A nanobody against a peptidase M15C domain protein

The target is a peptidase M15C domain-containing protein, possibly just one domain of it. The site is a helical face and the strands beside it.

Target sequence: MKLSEKRALFTQLLAQLILWAGTQDRVSVALDQVKRTQAEADANAKSGAGIRNSLHLLGLAGDLILYKDGKYMDKSEDYKFLGDYWKSLHPLCRWGGDFKSRPDGNHFSLEHEGVQ

Starting nanobody: QVQLVESGGGLVQAGGSLRLSCAASGRTDGTYAMGWFRQAPGKEREFVAVVIVIGDATDYAHSVKGRFTISRDNAKNTVYLQMNSLKPEDTAVYYCAVALLLRGGLVRVYWGQGTQVTVSS

This is the structural model for those sequences.
């Protein structure tokens, strides 16, 4: 699958996730970052966040911010219901809450060339 | 506020067709995606189809792919669902949904009241 096709697919699947989240009682979401600039990627690399950010540069990853009853949810486990739905949409879908060394529950991506 | 009005539901024999429409009105600036969900009695609301406003890219639930087509009118902020080769299993209340990007990156999802589709054998 070409990168351009993966970017289109990612966008379609992200829309499905967002709409599905709207079926969940007292839940709202916000888009944080979908495609990241090189300057943002460089800053994140210095902080130790950079490896996952390569998919953001390609437009194959996005971060959601979850609110329940207006309260910001900050634990990876709070995002599990979104992560499970995301993974059900396509074999290439990856949820950051499954990452072993640095779980990142707000991260949703398509795997590309072995990167999650 | 966004108001969504669905139309086009009804009773149809298996193998038949229906076209659903959903008109979005009100503060529709920032509409990101439009879609259809359905809910059969005793089941959870399930995804049917989505279209991304920029580029008109579409996707479908596996159970309807090849039979249903989502489209929209760029000028009218209206989304359509053409449903062909209908089966009794397609019987449900069909809901239109739109996702808007608001200030601060917040996404708000709006729903219509639903339209009944009944497919008789």
């Amino acid at each position: 699958m070409k990168l351009s096709e993966k970017r289109a697919l990612f966008t379609q699947l992200l829309a499905q996730l967002i709409l599905w989240a709207g079926t969940q009682d007292r839940v709202s979401v916000a888009l944080d970052q979908v495609k990241r600039t090189q300057a943002e990627a460089d800053a994140n690399a210095k902080s130790g966040a950079g490896i996952r950010n390569s998919l953001h540069l390609l437009g194959l990853a996005g971060d959601l911010i979850l609110y329940k009853d207006g309260k910001y949810m900050d634990k990876s486990e709070d995002y599990k219901f979104l992560g499970d739905y995301w993974k059900s949409l396509h074999p290439l879908c990856r949820w950051g809450g499954d990452f072993k060394s640095r779980p990142d529950g707000n991260h949703f991506s398509l795997e590309h060339e072995g990167v999650q | 506020q966004v108001q969504l009005v669905e139309s086009g539901g009804g009773l149809v024999q298996a193998g038949g067709s229906l076209r659903l429409s959903c008109a979005a009105s009100g503060r529709t600036d920032g509409t990101y995606a439009m879609g259809w969900f359905r809910q059969a009695p005793g089941k959870e609301r399930e995804f049917v189809a989505v279209v991304i406003v920029i580029g008109d890219a579409t996707d479908y639930a596996h159970s309807v792919k090849g039979r249903f087509t989502i489209s929209r009118d760029n000028a009218k902020n209206t989304v359509y669902l053409q449903m062909n080769s209908l089966k009794p299993e397609d019987t449900a209340v069909y809901y239109c949904a739109v996702a808007l990007l608001l200030r601060g990156g917040l996404v708000r999802v709006y729903w219509g009241q639903g339209t009944q589709v009944t497919v008789s054998s």

Numbering runs sequentially along each chain, not by an antibody scheme. All structures are computed, and the verdicts come from predictions about the interface rather than measured affinities.

At the start, binder F37, V50 and V109 surround target L19 on the helix, while CDR2 meets target T11, Q12 and Q16. In CDR3, binder G105 and V107 make backbone hydrogen bonds with target L31 and V29 on the strand. Each step alters the parent, the best design so far, and only improvements are carried forward.

G to M at position 35, in CDR1, is predicted to impair binding. The glycine only grazes target L19, and with methionine the nanobody cannot be placed reliably. The long side chain probably has too little room.

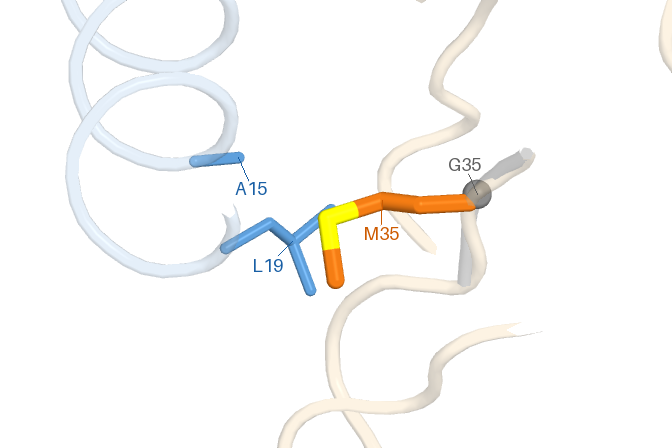
G to M at position 35, laid onto the parent's pose near target A15 and L19, with the old side chain gray, the new one orange and target residues blue. Each close-up shows one of several predicted models, with close polar atoms joined by dashes; the text counts only contacts that most of the models share.

L to F at position 101, in CDR3, leaves predicted binding about the same. The ring rests against target L31, which leucine only brushes, but the fuller contact brings no evident benefit, and leucine stays.

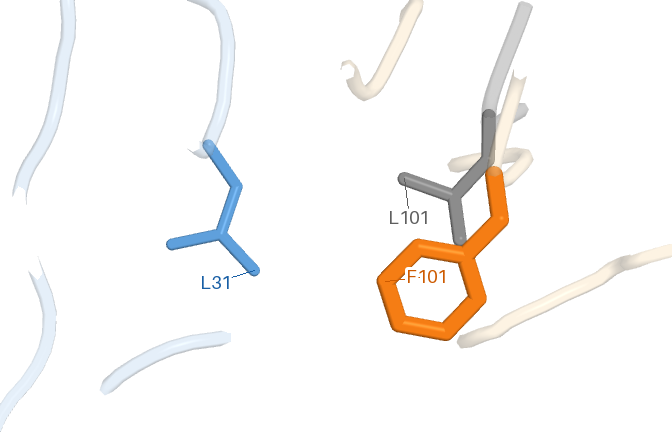
L to F at position 101, beside target L31.

With I to L at position 52 and V to P at position 107, the design is less likely to bind, by the model. In the parent, I52 lies against target T11 and Q12, and V107 against target I18 and L31. The variant has no dependable pose. Proline lacks the amide hydrogen used in strand pairing, which could matter beside target V29, though either swap may be responsible.

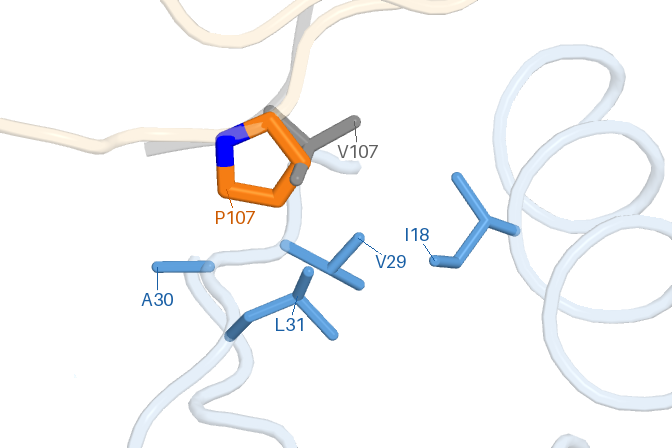
V to P at position 107, laid onto the parent's pose near target I18, V29, A30 and L31.

V to I at position 109 weakens the modelled interaction. Valine sits among target I18, L19 and G22, and one extra carbon leaves the docking uncertain, suggesting a tight fit against the helix.

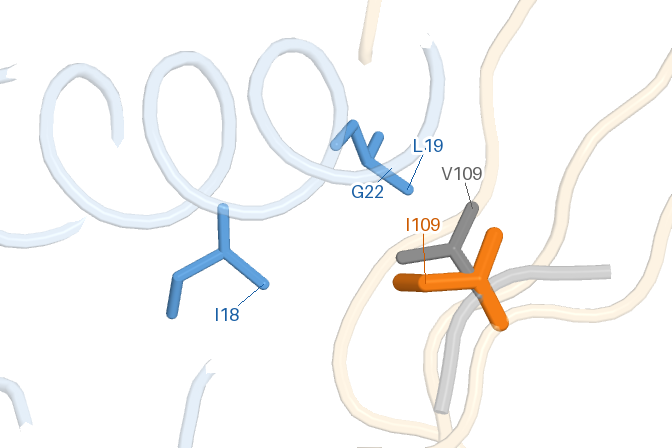
V to I at position 109, with target I18, L19 and G22.

Combining I to D at position 52 with V to W at position 107 is predicted to impair binding. No trustworthy pose emerges. Aspartate puts a charge where isoleucine meets target T11 and Q12, and tryptophan may overfill valine's place by target I18 and L31, but the effects cannot be separated.

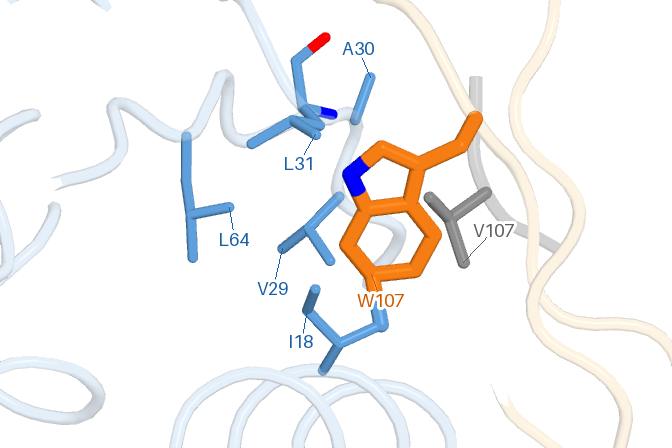
V to W at position 107, with target I18, V29, A30, L31 and L64.

A design with A to L at position 57 and V to P at position 109 is predicted to bind worse. The parent's A57 touches target Q12 and its V109 fits against the helix, but the variant's contacts are too uncertain to read. Proline may distort CDR3, although this step does not isolate it.

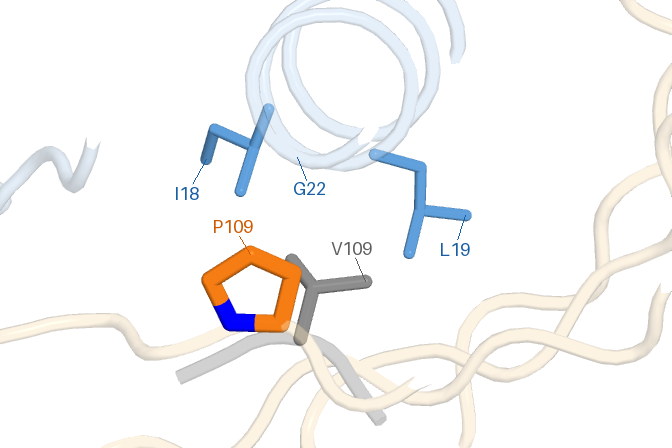
V to P at position 109, with target I18, L19 and G22.

After I to L at position 52 and G to Y at position 105, the modelled interaction gets weaker. One swap changes the branching beside target T11 and Q12, and the other adds a ring where the binder's backbone bonds to target L31. Without a credible pose, neither can be singled out.

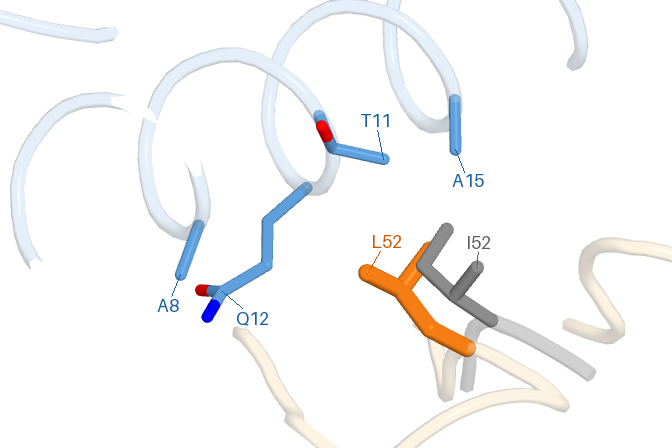
I to L at position 52, with target A8, T11, Q12 and A15.

G to A at position 105, alone, makes binding less likely, by the model. The placement again becomes uncertain. Glycine's backbone freedom may help the loop reach its hydrogen bond with target L31.

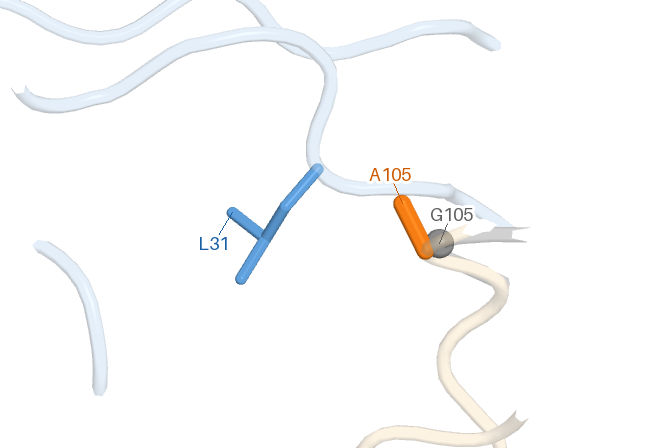
G to A at position 105, laid onto the parent's pose near target L31.

G to A at position 35 is predicted to improve binding greatly. Like glycine, alanine only skims target L19, but binder A99 now packs against that leucine. Binder A57 loses target Q12, and V107 loses its bond to target V29. A methyl plausibly firms up the surface around L19 where methionine would crowd it, though the contacts hardly explain so large a gain. This design becomes the parent.

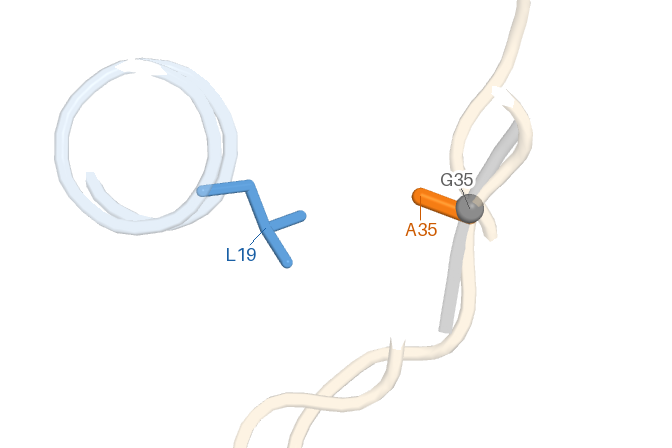
G to A at position 35, beside target L19.

With T to N at position 58, the nanobody is predicted to bind worse. Threonine has no consistent target contact, and asparagine just reaches target Q12. Binder A35, A57 and V107 actually gain contacts with target L19, Q12 and V29, respectively, so the contacts do not explain the decline.

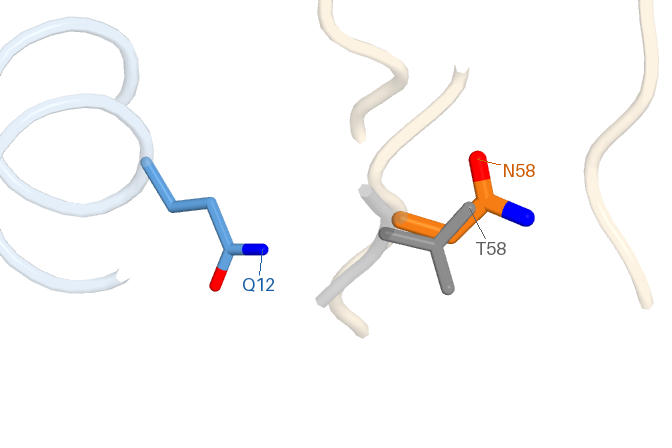
T to N at position 58, beside target Q12.

A to L at position 33 together with D to Y at position 59 makes the modelled interaction much weaker. Leucine presses on target A15, which alanine only brushes. Tyrosine spreads over target A8, T11 and Q12 but gives up aspartate's hydrogen bond to target Q16. The nanobody shifts, gaining contacts along the strands, while its Y32 leaves target A15 and its F37 leaves target W20 and T23. Added bulk at either position may lever it out of its seat on the helix.

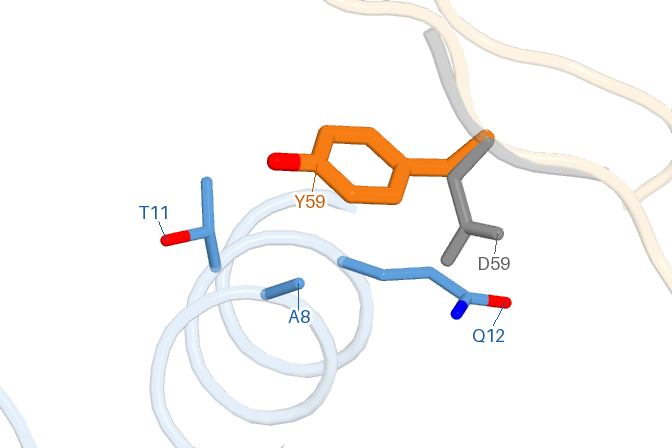
D to Y at position 59, with the old binder laid onto the new pose near target A8, T11 and Q12.

Swapping Y to G at position 32 leaves the design far less likely to bind, by the model. In this parent, tyrosine packs against target T11 and A15 and hydrogen-bonds to their backbone. Glycine does neither, and new contacts from binder positions 35, 57 and 58 apparently cannot replace the ring.

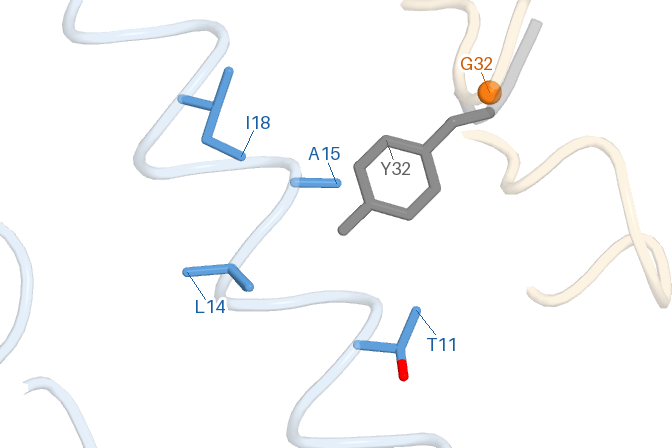
Y to G at position 32, with target T11, L14, A15 and I18.

Y to W at position 32 plus G to D at position 105 is predicted to impair binding. Tryptophan covers target A15 and I18 but lacks tyrosine's hydrogen bonds. Aspartate keeps the backbone bond to target L31 and adds packing there, so that bond does not strictly require glycine. The cost could come from the larger ring or from a less flexible, charged residue beside a leucine.

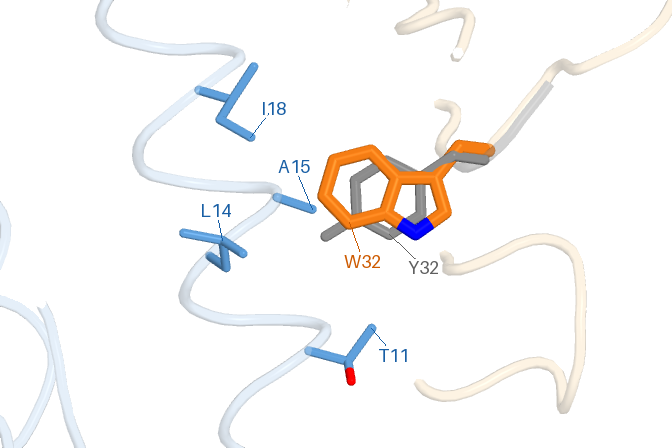
Y to W at position 32, with target T11, L14, A15 and I18.

With I to E at position 54 and V to I at position 107, the modelled interaction gets stronger. Isoleucine keeps valine's contacts with target I18 and L31 and adds target A30. Position 54 makes no lasting target contact either way. Fuller packing at 107 is a reasonable explanation, but glutamate may also suit a position outside the interface. Both swaps enter the parent.

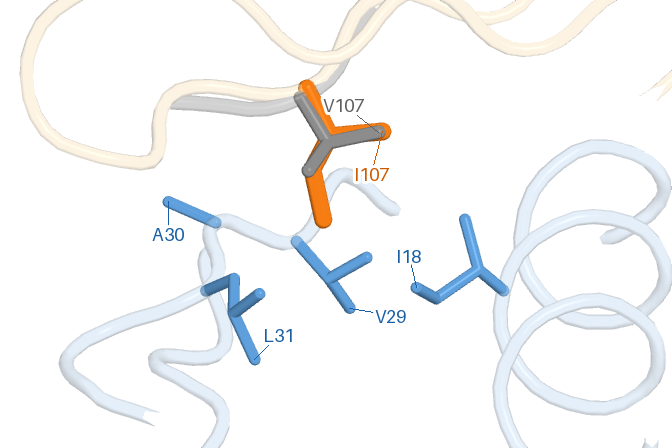
V to I at position 107, with target I18, V29, A30 and L31.

The variant with Y to V at position 32 and L to R at position 106 is predicted to bind much worse. Valine loses tyrosine's contact with target A15, while arginine reaches target Y67 where leucine only grazes target A30. Binder D59 also loses a hydrogen bond to target Q12, and I107 lets go of A30. The earlier glycine result points toward the missing ring, though arginine may contribute.

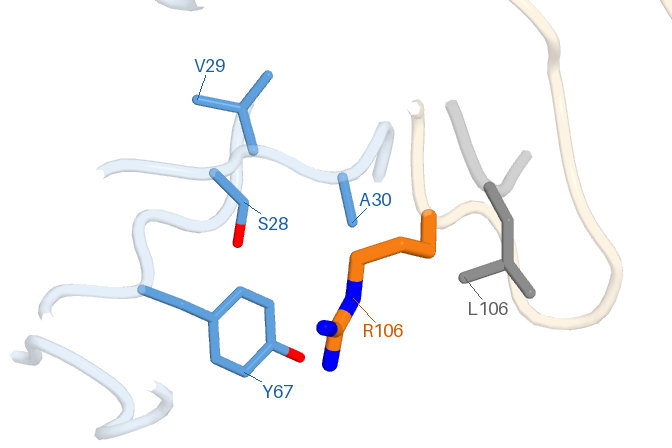
L to R at position 106, with target S28, V29, A30 and Y67.

L to F at position 106 makes little difference to predicted binding. Phenylalanine turns a glancing contact with target A30 into packing on both A30 and Y67. As at position 101, extra aromatic contact with the strands earns nothing clear, and the parent is unchanged.

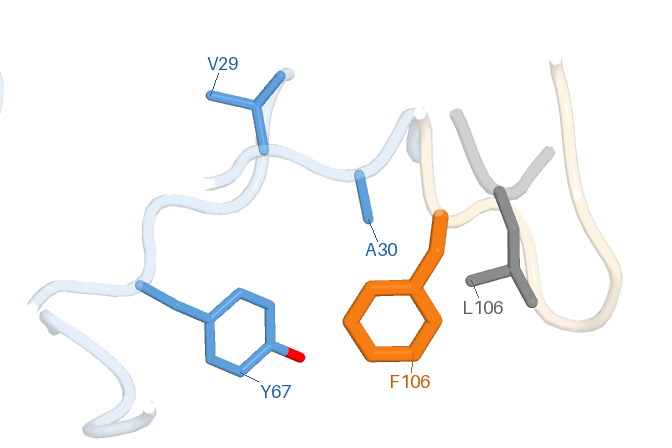
L to F at position 106, with target V29, A30 and Y67.

A to L at position 57 paired with L to E at position 101 makes the design more likely to bind, by the model. Alanine has no regular partner in this parent, whereas leucine reaches target A8 and T11. Position 101 stays at the fringe of target L31, and binder R45, V50 and I107 lose contacts with target T23, Q16 and A30, respectively. Covering more helix may be the benefit, which would implicate proline in the earlier pairing with L57, but neither swap is tested alone. Both are kept.

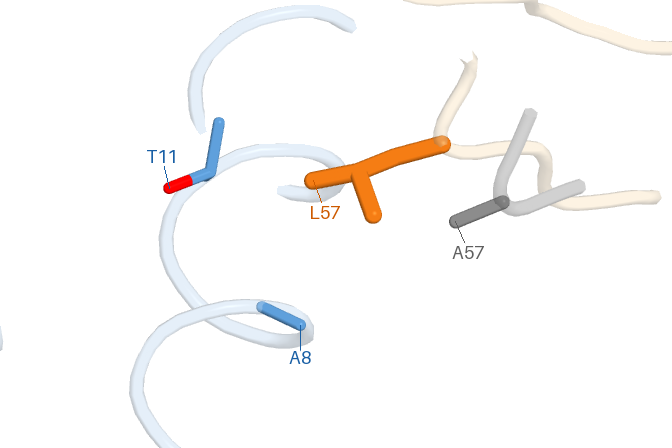
A to L at position 57, with target A8 and T11.

I to V at position 52 is predicted to improve binding. Isoleucine touches target T11, Q12 and A15, and valine only Q12, so added contact is not the reason. Perhaps the smaller branched side chain lets its neighbours settle against the helix. The swap is kept.

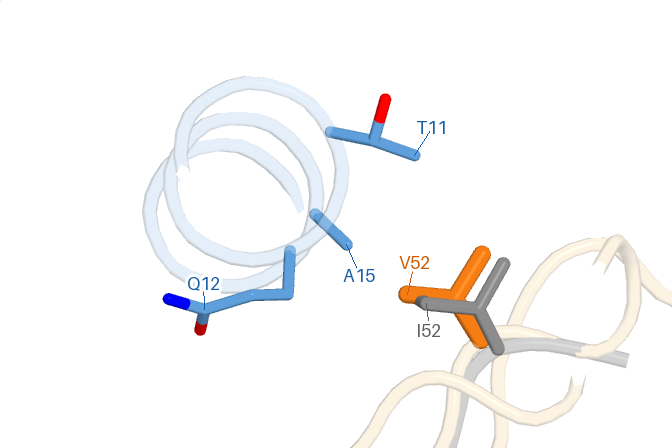
I to V at position 52, with target T11, Q12 and A15.

That design is the best overall, predicted to bind far better than the start. It carries the new residues A35, V52, E54, L57, E101 and I107.

Final nanobody: QVQLVESGGGLVQAGGSLRLSCAASGRTDGTYAMAWFRQAPGKEREFVAVVVVEGDLTDYAHSVKGRFTISRDNAKNTVYLQMNSLKPEDTAVYYCAVALELRGGLIRVYWGQGTQVTVSS

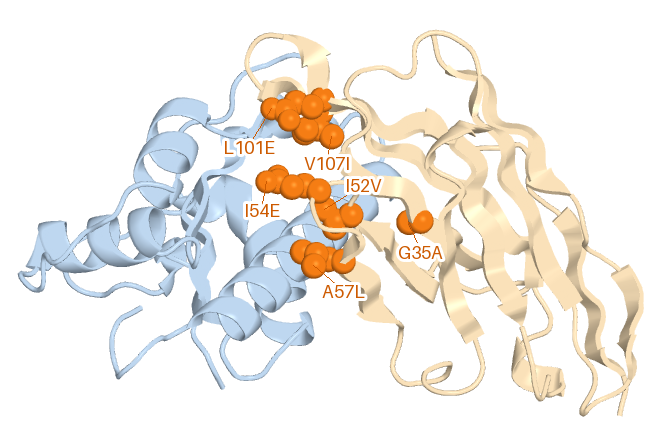
The final complex, with the target pale blue, the binder pale orange and side chains that differ from the start as orange spheres.

The predictions favor a closely fitted hydrophobic surface around target L19, built from binder A35, F37, V50, A99 and V109, with W111 alongside on target G22 and T23. Size matters here: alanine is preferred to glycine or methionine at 35, and valine to isoleucine at 109. Along the helix they favor tyrosine at binder position 32 and valine at 52. Leucine at 57 and aspartate at 59, which hydrogen-bonds to target Q12 and Q16, have support only from paired swaps.

At the strand, the predictions favor a CDR3 that keeps its backbone bonds to target L31 and V29, with glycine at 105 and a medium aliphatic residue such as isoleucine at 107. Binder position 101 accepts glutamate, which hydrogen-bonds to target Q33 in the final model, while phenylalanine at 101 or 106 offers no clear gain. The models argue against removing the ring at 32 or crowding target L19 and, less certainly, against proline at 107 or 109 and much bulkier residues at 33, 59 or 107.